Researcher: How does a small protein grip a surface where greasy side chains lie among charges and exposed backbone? It has to cover the former without stranding polar groups away from water. The target is a mycothiol-dependent maleylpyruvate isomerase metal-binding domain-containing protein from Streptomyces.

Its sequence is: MDNRHALRVVNAQFAEILSKAKEEDWELPTPCTEWSIRDLVGHVIGGHVMATSLLTGEERVAASGDTVEMWAARVERAAEGEGVLGRVVRHPVFGELSGDAAVMIRWGDVCVHTWDLAQALGVDFVPEPGLAEAALEWLVPLGSALGASGRFGEGADPGPGADAFARVLAITGRGGWAAGK

The starting 72-residue minibinder is: SINFESPEGQELLFVLLFFFMLQNPGAEDDIGEDAVLSKFYRNVKRFPPDIDKIYTEEELKAVVRRKLEAQR

In silico complex, binder last:
Amino acid sequence: MDNRHALRVVNAQFAEILSKAKEEDWELPTPCTEWSIRDLVGHVIGGHVMATSLLTGEERVAASGDTVEMWAARVERAAEGEGVLGRVVRHPVFGELSGDAAVMIRWGDVCVHTWDLAQALGVDFVPEPGLAEAALEWLVPLGSALGASGRFGEGADPGPGADAFARVLAITGRGGWAAGK
Amino acid sequence: SINFESPEGQELLFVLLFFFMLQNPGAEDDIGEDAVLSKFYRNVKRFPPDIDKIYTEEELKAVVRRKLEAQR
């Protein structure tokens, strides 16, 4: 999977779903239990700001007044930099990563949060073909370690035959939200 | 059983921290703080295997703090 392509696709899907939000919807709760849509969008912006800084080597800048689309474009441009995917970057929590891994983390975060946004707005979201499978691929070590008990947090088990995205949601602890609504 | 000091355990710890950050934005700025690590421990208990049968809360916090120090 080309992580730069995946990043562009998930950012576009996030923006499309966000465009369906009315002014009054920004205070709606999301599956992230302490977050409104406004909080969720702020988190996505913050992640783009952090990733842009990591990929360019420049200090983080204030995102005051900027839209999620503006920062999506900036992080996408940063990921296109010559040699950036092979460069070592230093994430404050995860430590040293390749630029490619930092882009992968970014699009994985946006993909799951696009589902959170869609749930909050009551609209459908299906990731572009291949994205869920790619995310599940790097999540497999967790799935293998967790498989000994057969449990994926509280709420709905996706069951045998569940598609890749349903499995990503279960592993990330989102099965219970859907069941509870 | 899980050993977070092994290479395999470090990969699992990375994924667990990533999922914690997905649900707790801004926690990455305060991840060494006791209250944030207590919340991380509670989240980790929800992912099989039964990590709390292998690590006490304080032992898991120490593992994360050592990881953060090693990255300086």

Modeller: The structures are computed, so every binding effect is a prediction rather than a measurement. Each candidate is built on, and compared with, the best design so far, called the reference.

Researcher: For predicted binding, is I31L an upgrade or a downgrade?

Modeller: Neither; a sideways move. Both isomers rest against target V93 from a binder loop, so branching seems unimportant here. The reference keeps I31.

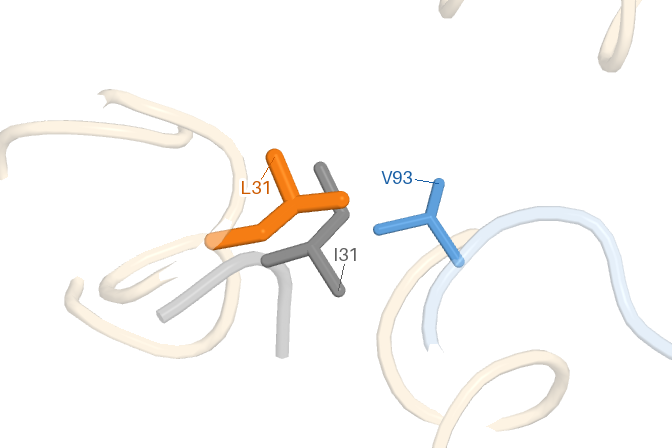
I31L beside target V93, with the old side chain gray, the new one orange and target residues blue. In every panel, a dashed line is a polar contact in that particular model; the text follows the consensus of the predictions, so the two can differ.

Researcher: Is the effect of P25M on modelled affinity positive, negative, or null?

Modeller: Negative. The loop proline nestles against target W35 and H43, whereas the methionine variant cannot be placed reliably. Proline's rigid ring may hold this loop in shape.

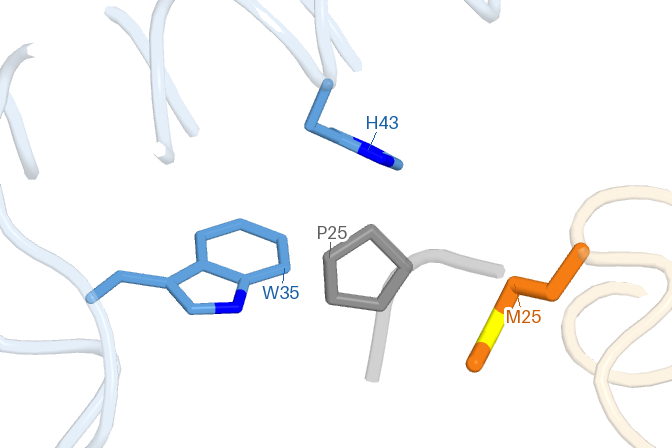
P25M overlaid on the reference pose, with target W35 and H43.

Researcher: True or false: compared with the reference, F47R changes predicted binding very little.

Modeller: False; it deteriorates. Phenylalanine in binder helix 2 meets target L146, and with arginine the docking becomes uncertain. A charge probably suits that greasy neighbor poorly.

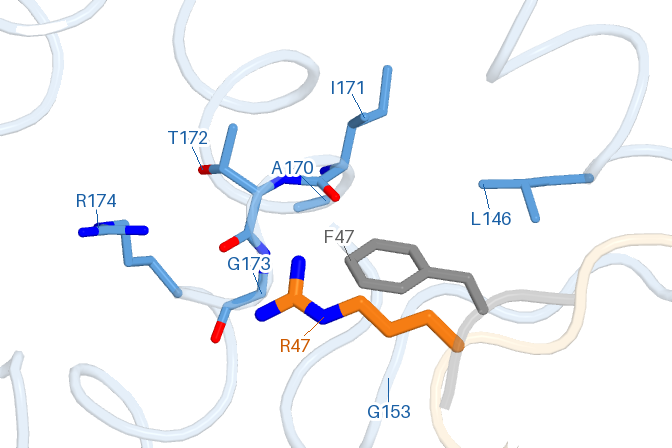
F47R overlaid on the reference pose, with target L146, I171 and R174.

Researcher: With F14N, is the binder expected to become less sticky toward the target?

Modeller: No, stickier in the prediction, and this becomes the reference. The helix 1 phenylalanine touches target F94, I105 and W138. Asparagine still touches F94 and hydrogen-bonds to its backbone, perhaps fixing the helix more precisely. Elsewhere, binder L22 gains contacts with target V112 and R174, while binder D29 loses its salt bridge to target R60.

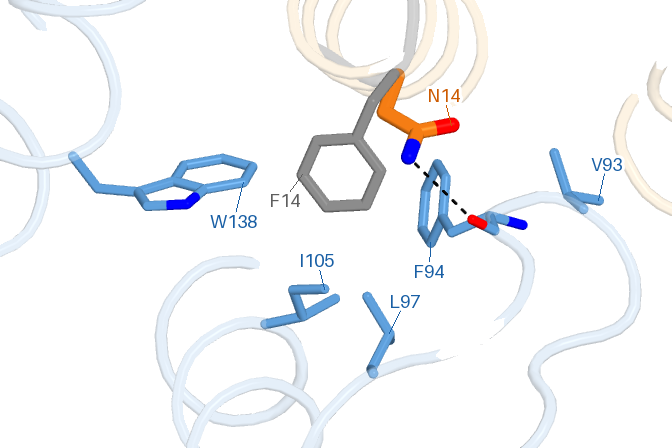
F14N with target F94, I105 and W138.

Researcher: Is L17Y a predicted upgrade or downgrade?

Modeller: A large downgrade. Leucine in helix 1 leans on target V93; with tyrosine, no dependable arrangement emerges. The larger ring may not fit.

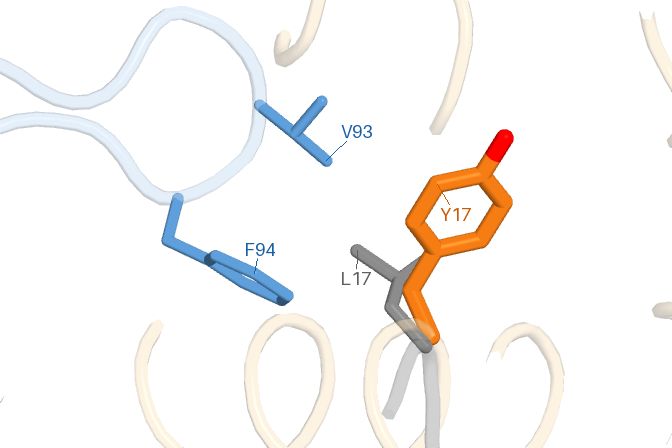
L17Y with target V93 and F94.

Researcher: Is the computed effect of E11Y on affinity positive, negative, or null?

Modeller: Strongly negative. The tyrosine variant has no clear placement, yet this helix 1 glutamate makes no lasting target contact. The contacts don't explain the loss.

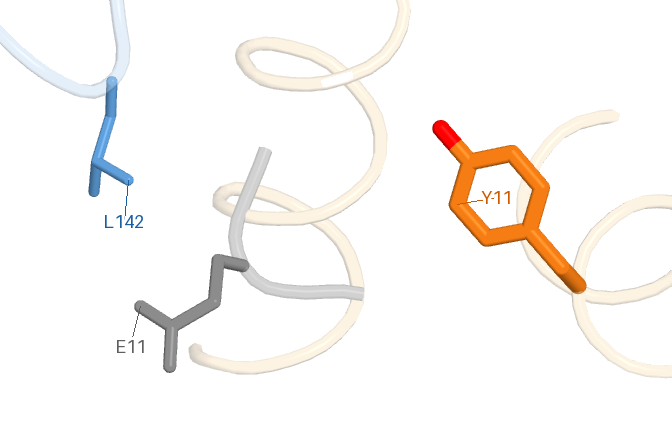
E11Y overlaid on the reference pose, with target L142.

Researcher: True or false: K67T hardly alters modelled binding.

Modeller: False; it deteriorates sharply. From helix 3, lysine hydrogen-bonds to the backbone of target V93 and F94. Threonine leaves the complex uncertain, plausibly because it is too short to reach that loop.

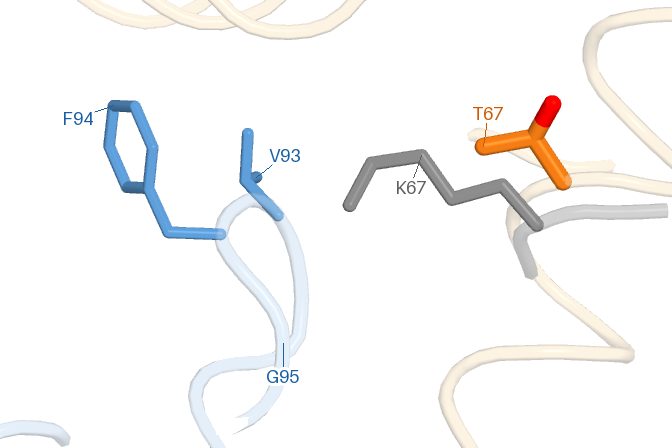
K67T with target V93, F94 and G95.

Researcher: Does E28K make the binder less sticky in the predictions?

Modeller: Yes, far less. The loop glutamate only grazes target H43 and V93, and the lysine variant has no trustworthy fit. Charge reversal could be responsible, but such faint contacts cannot settle it.

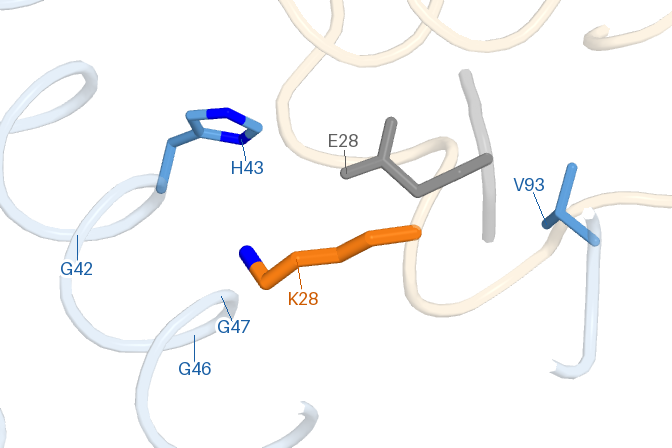
E28K with target H43 and V93.

Researcher: Is M21S/P25S an upgrade or a downgrade for computed binding?

Modeller: A steep downgrade. Binder M21, in helix 1, covers target V93 and F94, while the loop proline meets target C32, W35 and H43. With both serines, the binding geometry is unresolved. Lost nonpolar surface is a likely cause, though neither substitution can be blamed alone.

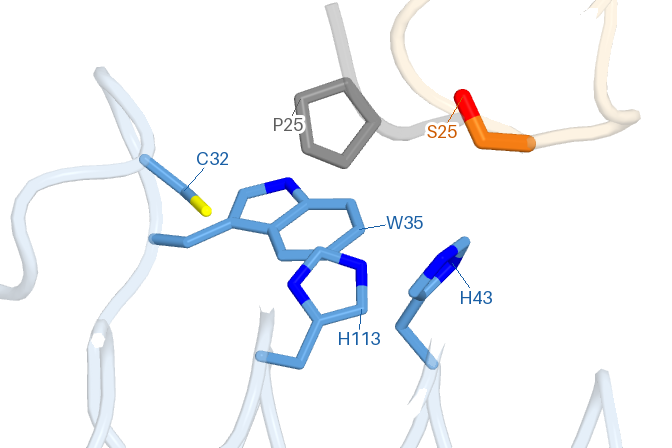
P25S overlaid on the reference pose, with target C32, W35 and H43.

Researcher: Is Q23N positive, negative, or null for predicted affinity?

Modeller: Positive, and it joins the reference. Glutamine in helix 1 lies against target T172 and G173; asparagine instead hydrogen-bonds to target R174. Being one carbon shorter may position the amide better. Binder K39 also gains a salt bridge to target E34.

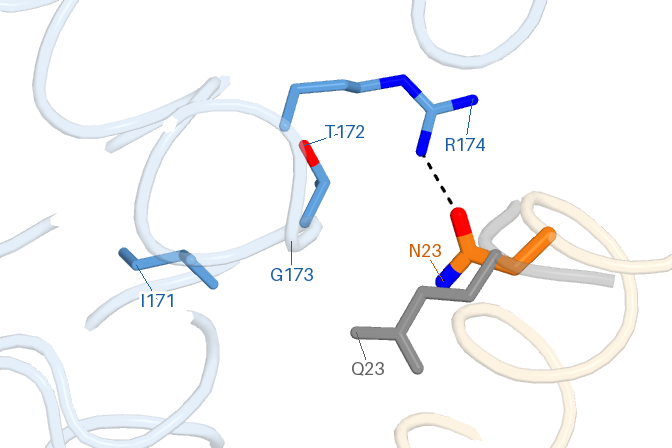
Q23N with target T172, G173 and R174.

Researcher: True or false: L22Y leaves expected binding much the same.

Modeller: False; it falls greatly. This helix 1 leucine sits among target D109, V112, H113 and T172, with its backbone hydrogen-bonded to target R174. Tyrosine yields no convincing complex, suggesting a space too tight for its ring.

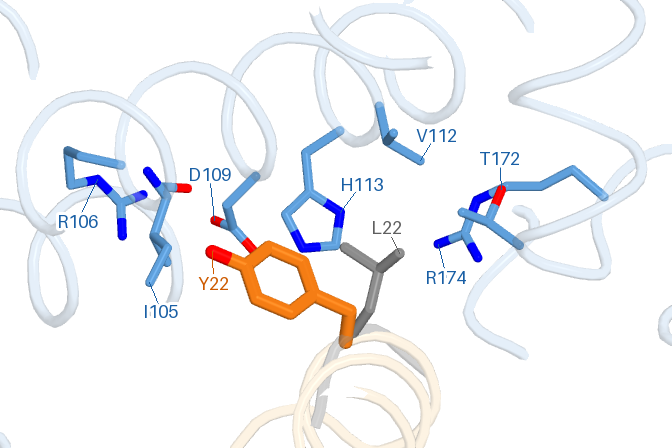
L22Y overlaid on the reference pose, with target D109, V112, H113 and T172.

Researcher: With F19L, does the modelled binder become less sticky?

Modeller: No, it is predicted to be stickier, and the substitution is kept. Phenylalanine in helix 1 contacts target L139, F152, I171 and T172, while leucine retains only T172. Binder Q71 gains a hydrogen bond to the backbone of target G95. The thinner local packing doesn't explain the gain, though less bulk might let the binder seat better.

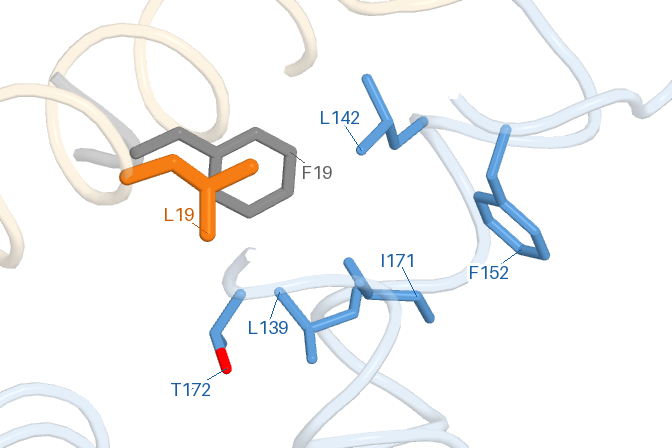
F19L with target L139, F152, I171 and T172.

Researcher: For predicted binding, is F18R an upgrade or a downgrade?

Modeller: A major downgrade. The helix 1 ring lodges among target F94, I105, D109 and W138, and the arginine variant cannot be positioned with confidence. Despite the nearby aspartate, this largely nonpolar pocket seems to disfavor a charge.

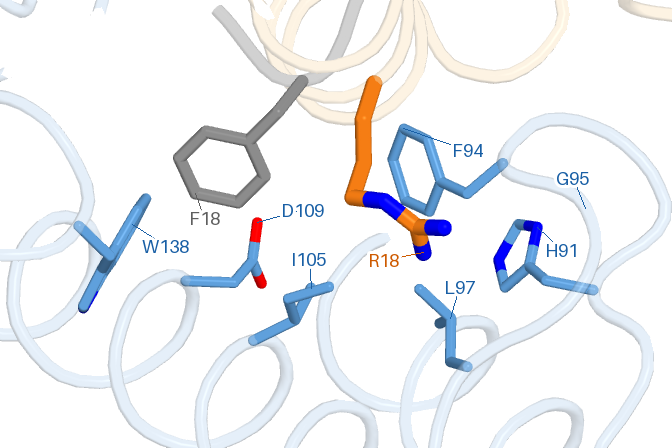
F18R overlaid on the reference pose, with target F94, I105, D109 and W138.

Researcher: Is the effect of L19H on computed affinity positive, negative, or null?

Modeller: Negative. Histidine touches target T172 just as leucine does. Binder F47 and P48 gain contacts with target L146 and A145, respectively, but binder K67 loses its hydrogen bond to the backbone of target V93. With phenylalanine also trailing leucine, this helix 1 position appears to prefer an aliphatic side chain to a ring.

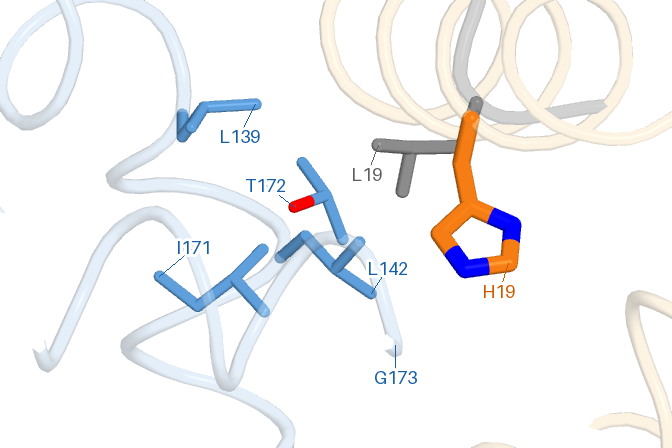
L19H with target L139, I171 and T172.

Researcher: True or false: L22I/K67R changes predicted binding very little.

Modeller: False; it deteriorates. In helix 1, isoleucine keeps target V112 and H113 but lets go of D109 and T172. In helix 3, arginine bonds to the backbone of target F94 as well as V93, yet binder N14 and Q71 lose hydrogen bonds to that same loop. Either substitution, or both, could be responsible.

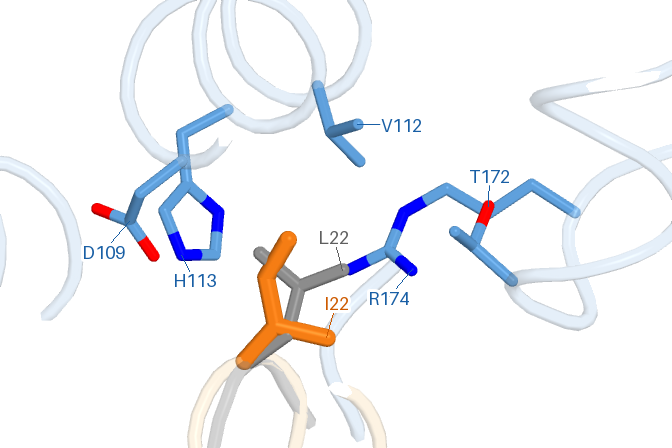
L22I with target D109, V112, H113 and T172.

Researcher: Is the binder expected to be less sticky with Q71N?

Modeller: No, stickier by prediction, so the reference takes it on. Glutamine in helix 3 hydrogen-bonds to the backbone of target P92, V93 and G95. Asparagine drops the G95 bond but rests against P92 as well as G95. Binder K67 trades its bond to target V93 for contact with target F94, and binder L68 now meets V93. The shorter amide may draw the helix closer.

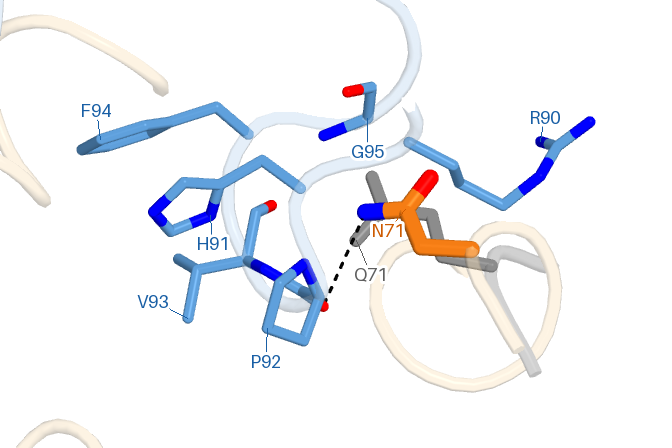
Q71N with target P92, V93 and G95.

Researcher: Is F47Y/P48I an upgrade or a downgrade in modelled binding?

Modeller: An upgrade, and both carry forward. Tyrosine in helix 2 keeps phenylalanine's contact with target L142 and adds a hydrogen bond to the backbone of target I171. The loop proline lies against target L146 and R151, whereas isoleucine merely brushes target S149. Binder L17 gains packing and binder K67 a hydrogen bond at target F94, while binder D50 loses its salt bridge to target R151. The new hydroxyl may help, but its share cannot be separated from isoleucine's.

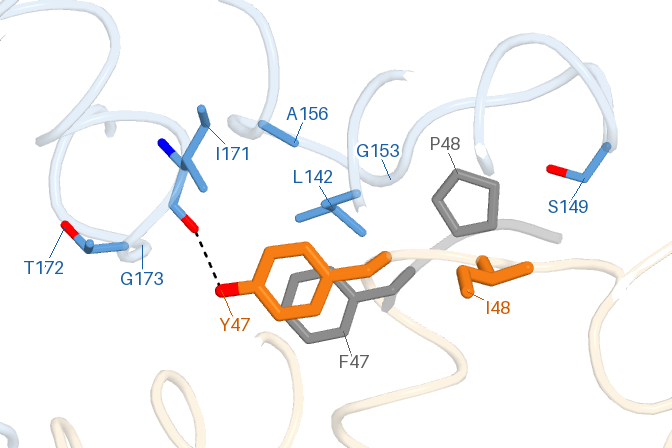
F47Y/P48I with target L142, S149 and I171.

Researcher: Which design comes out best overall?

Modeller: The one carrying F14N/F19L/Q23N/F47Y/P48I/Q71N. It is predicted to bind far better than the start, with a confidently modelled interface.

Its sequence is: SINFESPEGQELLNVLLFLFMLNNPGAEDDIGEDAVLSKFYRNVKRYIPDIDKIYTEEELKAVVRRKLEANR

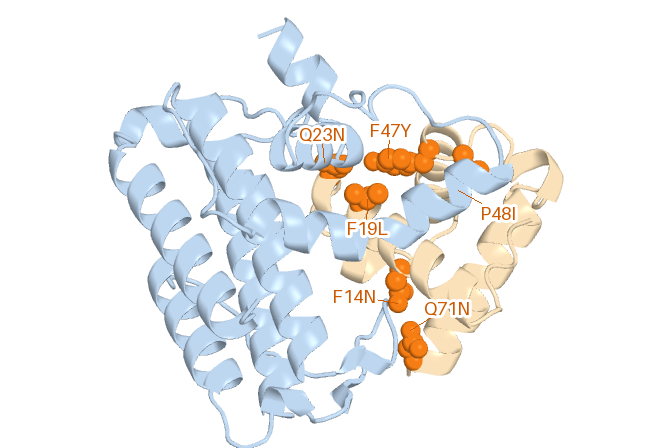
The whole final complex, with the target pale blue, the binder pale orange and side chains that differ from the start as orange spheres.

Researcher: What does this target want from a binder?

Modeller: The predictions favor a nonpolar face on helix 1 with carefully sized side chains. Binder F18 supplies a ring among target F94, I105 and W138, and binder L22 fits beside target V112 and H113. Binder L17 and M21 cover target V93 and F94, while leucine does better than either ring at binder position 19. Just beyond the helix, binder P25 sits against target W35 and H43.

Around that core, they favor hydrogen bonds, mostly to the target's backbone. Short amides serve at binder positions 14, 23 and 71, reaching target F94, the T172 to R174 stretch, and P92 and V93, respectively. Binder K67 offers a long reach to target F94. Binder position 47 suits an aromatic ring, with tyrosine supported only alongside I48.

They disfavor tyrosine at binder positions 11, 17 and 22, arginine at 18 and 47, lysine at 28, threonine at 67, methionine at 25, and paired serines at 21 and 25. At this site, a well-fitting side chain is often predicted to bind better than a larger one that touches more of the target.